A nanobody against an ECF sigma factor

The surface this nanobody covers is mostly helical, a mix of greasy and charged side chains toward the C-terminal end of its target, an RNA polymerase sigma-70 factor of the ECF subfamily from Rhodospirillales.

Here is the target: MKLGSGGGTPDGKLLDGIAKGDRDAFTAFYQRHNRALFAFLVKLVRERELAEEVLSETMLEVWRQAGRFEGKSSVTTWLFSIGHHKAVSRLRKKREVALDDDVAAAIEDQAPGPDSIAAGQGMSRLLQGLMEKLSLDHREILHLAYFQEFSVQEIADTLDLPENTVKTRMFYARQKLKGMLEAAGVKGASV

And here is the starting nanobody: QVQLVESGGALVQPGGSLRLSCAASGFTFILADMRWYRQAPGKEREWVAGIGVLGLRTKYEDSVKGRFTISRDDARNTVYLQMNSLKPEDTAVYYCAKLPEEAGSDEVDYWGQGTQVTVSS

However plausible they look, the structures and binding effects are all computed, not measured. Numbering runs sequentially along each chain, without an antibody scheme. Every replacement is in the binder, and each step is compared with the baseline, the best design so far.

We begin in CDR2 with Thr58 to Ile. The threonine has no lasting contact with the target. The prediction is that this leaves the binder holding on more tightly, so Ile58 stays. It makes no lasting contact either, but its neighbour Arg57 now rests against the target's Tyr146 and hydrogen-bonds to its backbone, so the benefit may be indirect.

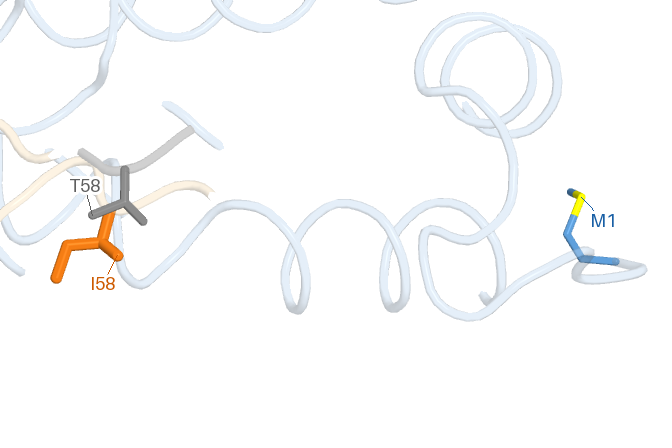
Thr58 to Ile, with the old side chain gray, the new one orange and the target's Met1 blue. Throughout, dashed lines are the polar contacts of just the one model drawn; the text counts only contacts that most of the models share.

Next come Leu56 to Lys in CDR2 and Glu101 to Asp in CDR3. The leucine touches target Phe147; the glutamate lies against target Arg174 and forms a salt bridge with Lys178. The change is predicted to help binding, and both replacements join the baseline. Lys56 still touches Phe147, while the shorter Asp101 pairs with both positive residues and gains a backbone hydrogen bond to Arg174. Some polar contacts vanish elsewhere, and we cannot credit either replacement alone.

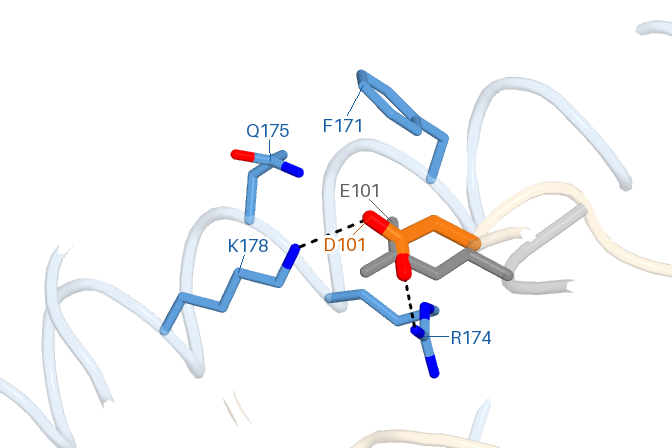
Glu101 to Asp, beside target Arg174 and Lys178.

Now take Leu31 to Phe in CDR1 and Leu54 to Phe in CDR2. Leu31 nestles among target Leu127, Leu177, Lys178 and Leu181, and Leu54 against target Ser124, Leu127, Gln128 and Phe147. With both in place, modelled binding falls sharply. The rings find some new partners, target Tyr146 and Met131 respectively, but the binder shifts and its Thr28 loses contacts. The likely trouble is bulk where leucine already fits.

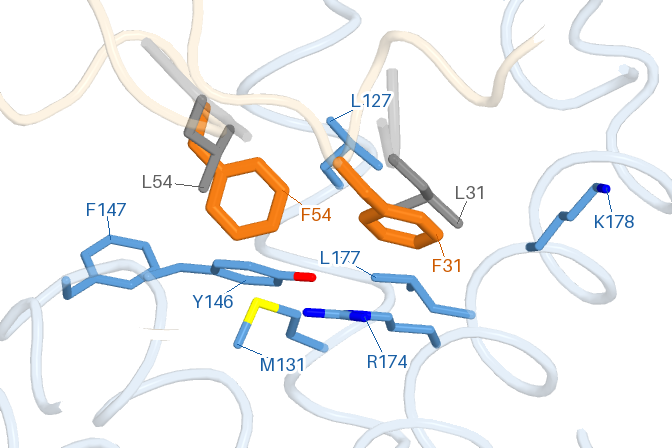
Leu31 to Phe and Leu54 to Phe, among target Leu127, Met131, Tyr146 and Phe147.

Consider Thr28 to Ala, in CDR1. The threonine touches target Lys178 and Ala189, and hydrogen-bonds to the backbone of Gly188 and Ala189. We can expect this to leave the binder binding less tightly. Alanine keeps the packing and a bond between backbones, so the missing hydroxyl's hydrogen bonds probably explain the loss.

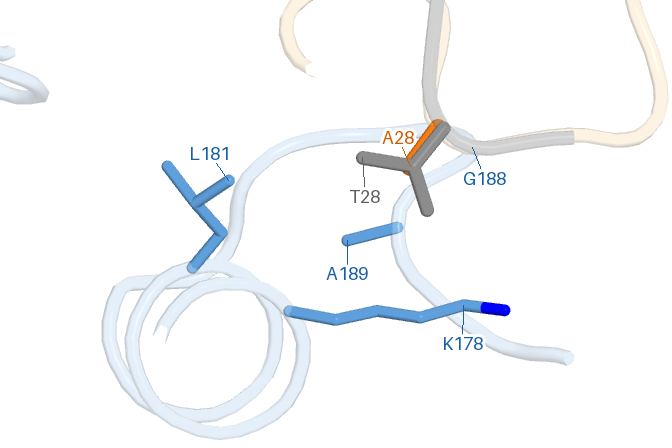
Thr28 to Ala, near target Lys178, Gly188 and Ala189.

This step pairs Thr28 to Ala with Leu54 to Asp, changing residues that touch target Ala189 and Leu127 respectively. The change hurts predicted binding badly, and no reliable bound arrangement emerges. Since alanine alone costs less, a charge in a greasy site probably adds to the damage.

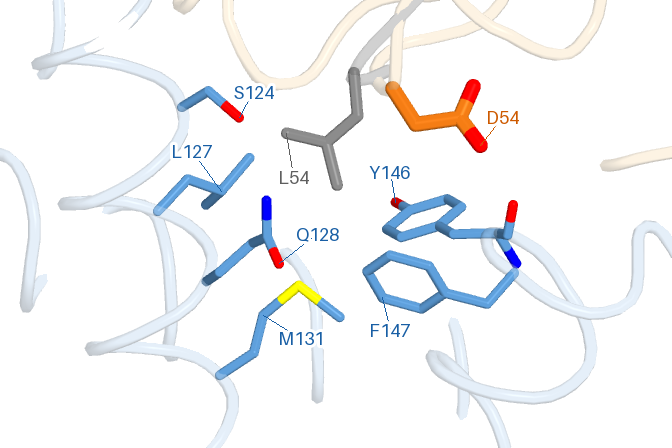
Leu54 to Asp, overlaid on the baseline's pose, near target Leu127 and Phe147.

We turn to Lys56 to Gly and, in CDR3, Ala103 to Phe. The lysine touches target Phe147, the alanine target Met170. With these in place, computed binding rises, and both are carried forward. Gly56 only grazes target Glu149, but Phe103 reaches target Ala145, Val152, Ile155 and Met170, and the binder's Arg57 gains hydrogen bonds to the target backbone at Glu149 and Phe150. Filling that hydrophobic patch plausibly helps, though glycine's flexibility may contribute.

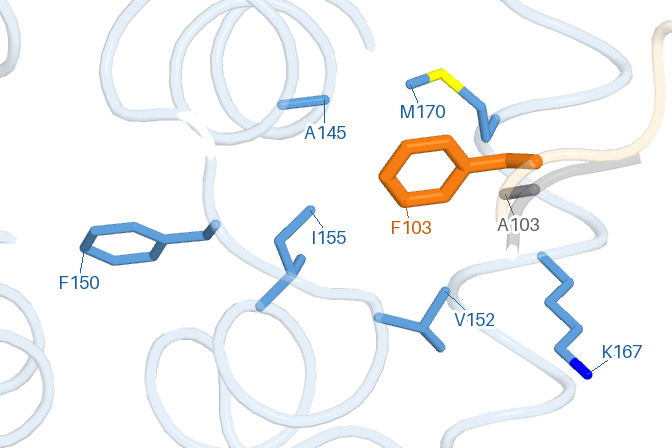
Ala103 to Phe, among target Ala145, Val152, Ile155 and Met170.

Next are Leu31 to Trp and Gly56 to Tyr. The leucine sits in the target's leucine cluster, the glycine beside target Glu149. The pair is expected to leave the binder binding far less tightly. There is no trustworthy pose to inspect, though crowding by large rings is a reasonable guess.

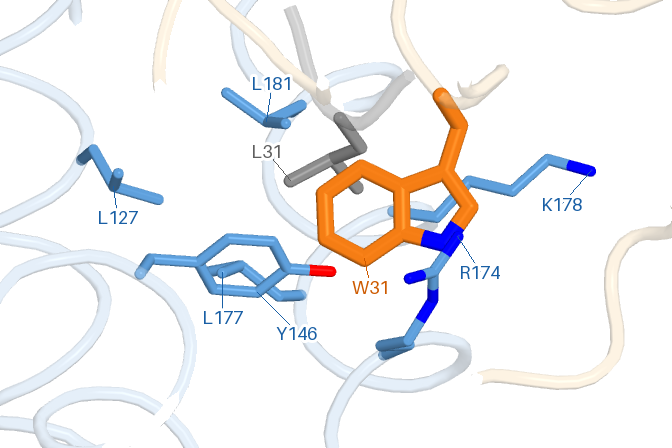
Leu31 to Trp, with target Leu127, Leu177 and Leu181.

What about Leu31 to Gln with Leu54 to Tyr? Both leucines touch target Leu127. The change greatly hurts modelled binding. Again the binder cannot be placed with confidence; added polarity or size may suit this oily surface poorly.

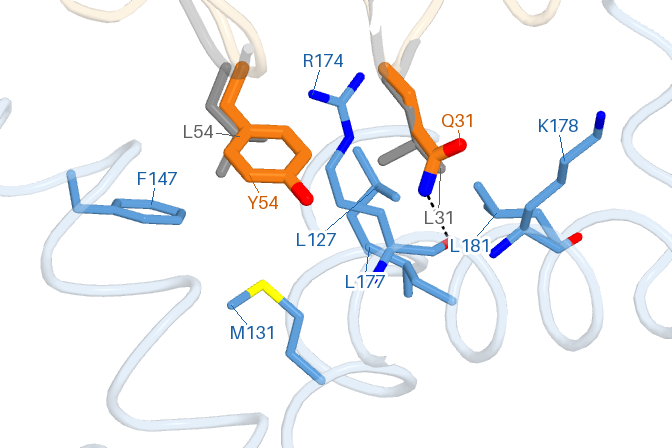
Leu31 to Gln and Leu54 to Tyr, with target Leu127, Phe147 and Leu177.

Within CDR1 we have Thr28 to Phe and Ile30 to Leu. The threonine bonds to the target's Gly188 loop, and the isoleucine touches target Met123 and Leu127. With both in place, predicted binding stays about level, and the baseline stands. Phe28 spreads over target residues including Leu181, Glu182 and Val186, while Leu30 keeps the old partners and adds Leu181. Broader packing may offset the lost hydrogen bonds.

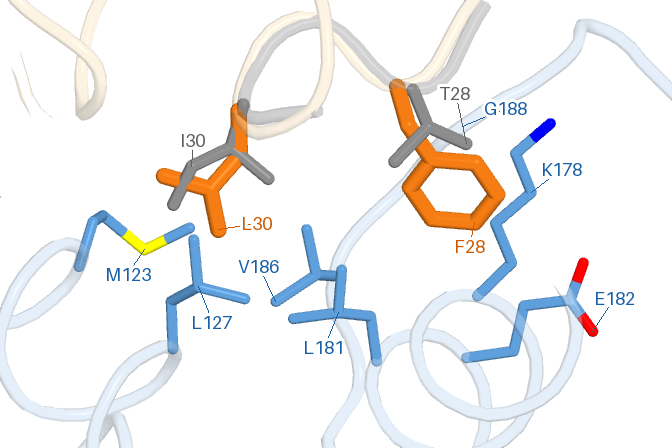
Thr28 to Phe and Ile30 to Leu, near target Met123, Leu181 and Val186.

Then come Leu31 to Ile, at the target's leucine cluster, and Phe103 to Tyr, at its Val152 patch. These are predicted to leave the binder holding far more loosely. Ile31 loses target Leu127 and Leu181; Tyr103 bonds to the backbone of target Phe150 but loses Ile155, and the binder's Arg57 gives up its own bond to Phe150. Either the altered branching or the added hydroxyl could be responsible.

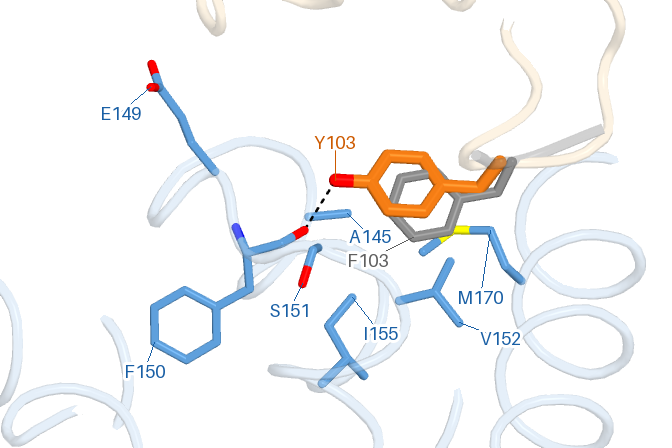
Phe103 to Tyr, beside target Phe150, Val152 and Ile155.

In CDR3, take Asp101 to Glu and Glu102 to Gly. The aspartate bridges target Arg174 and Lys178, while Glu102 just brushes target Lys167. The change hurts computed binding. Glu101 loses the Arg174 salt bridge and Gly102 makes no stable contact; this step alone cannot separate their effects.

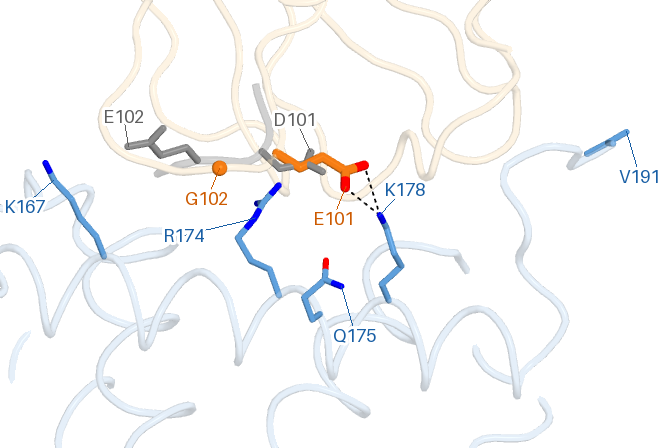
Asp101 to Glu and Glu102 to Gly, near target Lys167, Arg174 and Lys178.

Now for Leu54 to Met and Asp101 to Ile. The leucine lies against target Leu127 and Phe147, the aspartate against that same positive pair. With these in place, predicted binding falls steeply. Met54 trades target Ser124 for Tyr146. Ile101 packs against target Phe171, Arg174 and Gln175 but cannot form salt bridges, a likely cost, though methionine may share the blame.

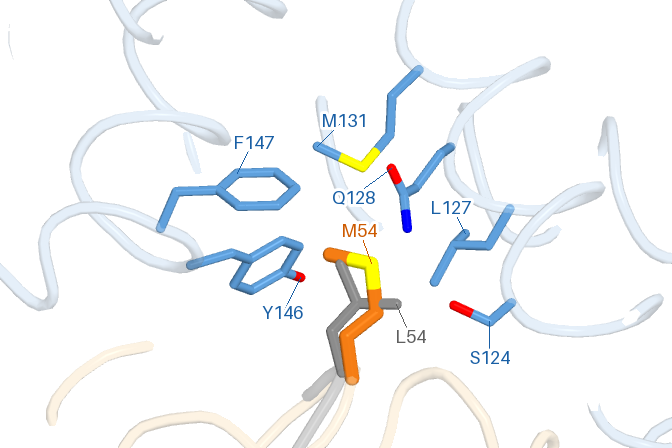
Leu54 to Met, among target Ser124, Leu127, Tyr146 and Phe147.

Here Thr28 to Phe accompanies Phe103 to Ser. The old residues contact the target's Gly188 loop and Val152 patch respectively. Together the replacements are expected to leave the binder binding much less tightly. Phe28 packs as it did earlier, Ser103 touches only target Met170, and the binder's Arg57 loses a hydrogen bond. Because Phe28 is tolerated alongside Leu30, suspicion falls on the emptied patch.

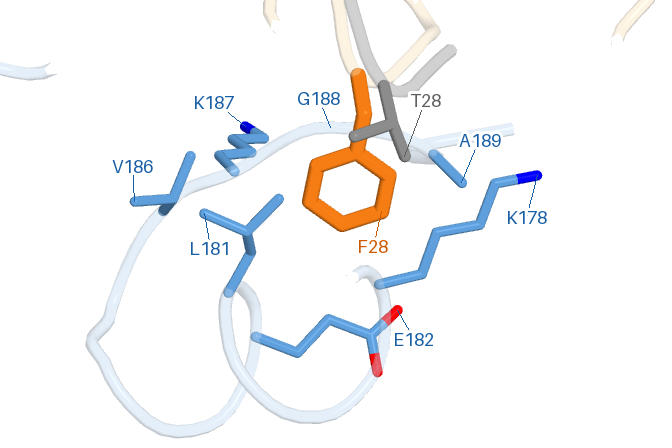
Thr28 to Phe, beside target Leu181, Glu182 and Val186.

Next is Asp101 to Glu alone, at the residue bridging target Arg174 and Lys178. The change is roughly neutral for predicted binding, and we keep aspartate. Only the Lys178 salt bridge survives, which apparently suffices. That points to Gly102 in the earlier pairing, perhaps through a looser loop, although its contacts offer little explanation.

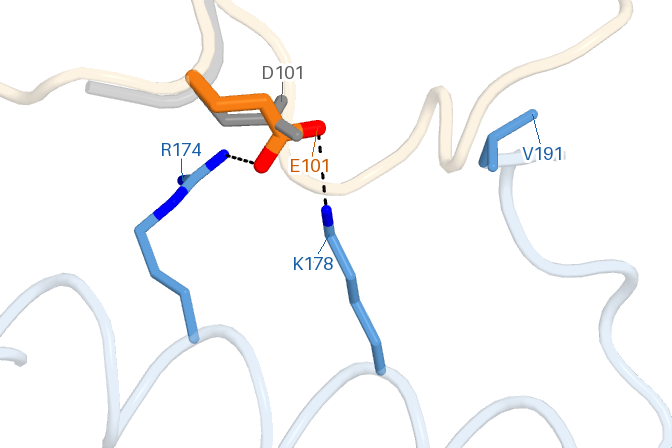
Asp101 to Glu, with target Arg174 and Lys178.

Consider Thr28 to Val with Phe103 to Met, again where the binder touches the target's Gly188 loop and Val152 patch. With both in place, modelled binding falls. Val28 retains only target Lys178, and Met103 only target Val152 and Met170. Lost hydrogen bonds and thinner packing may both matter.

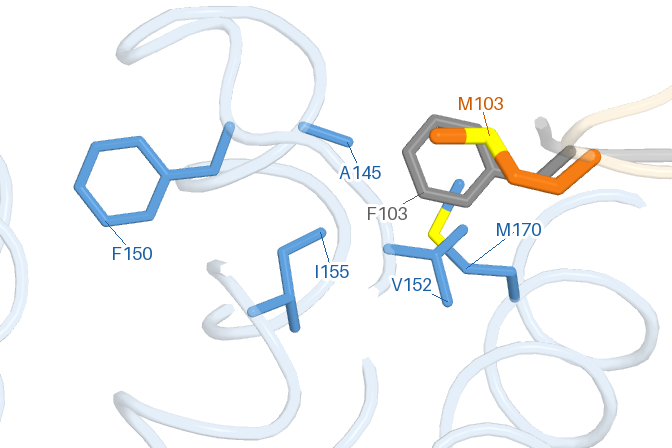
Phe103 to Met, among target Ala145, Val152, Ile155 and Met170.

The best design therefore carries Lys-free CDR2 position 56 as Leu56 to Gly, together with Thr58 to Ile, Glu101 to Asp and Ala103 to Phe. It has a confidently modelled interface and is predicted to bind far better than the start.

Its sequence is: QVQLVESGGALVQPGGSLRLSCAASGFTFILADMRWYRQAPGKEREWVAGIGVLGGRIKYEDSVKGRFTISRDDARNTVYLQMNSLKPEDTAVYYCAKLPDEFGSDEVDYWGQGTQVTVSS

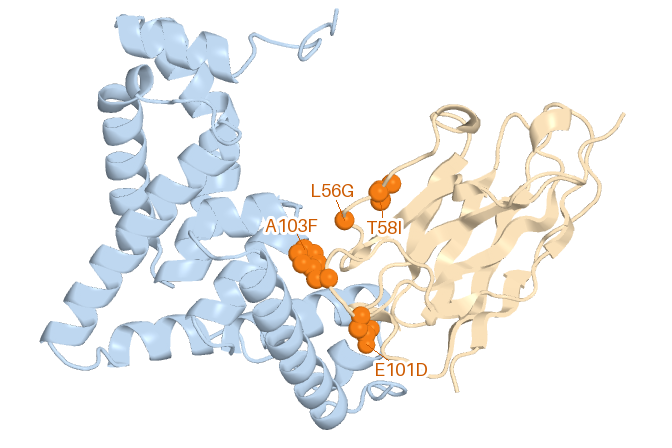
The whole complex, with the target pale blue, the binder pale orange and side chains that differ from the start as orange spheres.

So what does this target want? The predictions favor leucines at binder positions 31 and 54, against the greasy surface around target Leu127, and phenylalanine at 103, covering the target's Val152 patch. They favor an acid of either length at 101, facing target Lys178, and threonine at 28 for hydrogen bonding, though phenylalanine there is tolerated alongside Leu30. Gly56 and Ile58 flank the binder's Arg57, which grips the target backbone. Bearing in mind that most replacements come in pairs, the predictions argue against aromatic or polar residues at 31 and 54, isoleucine at 31, losing the charge at 101, glycine at 102, and anything smaller or more polar at 103.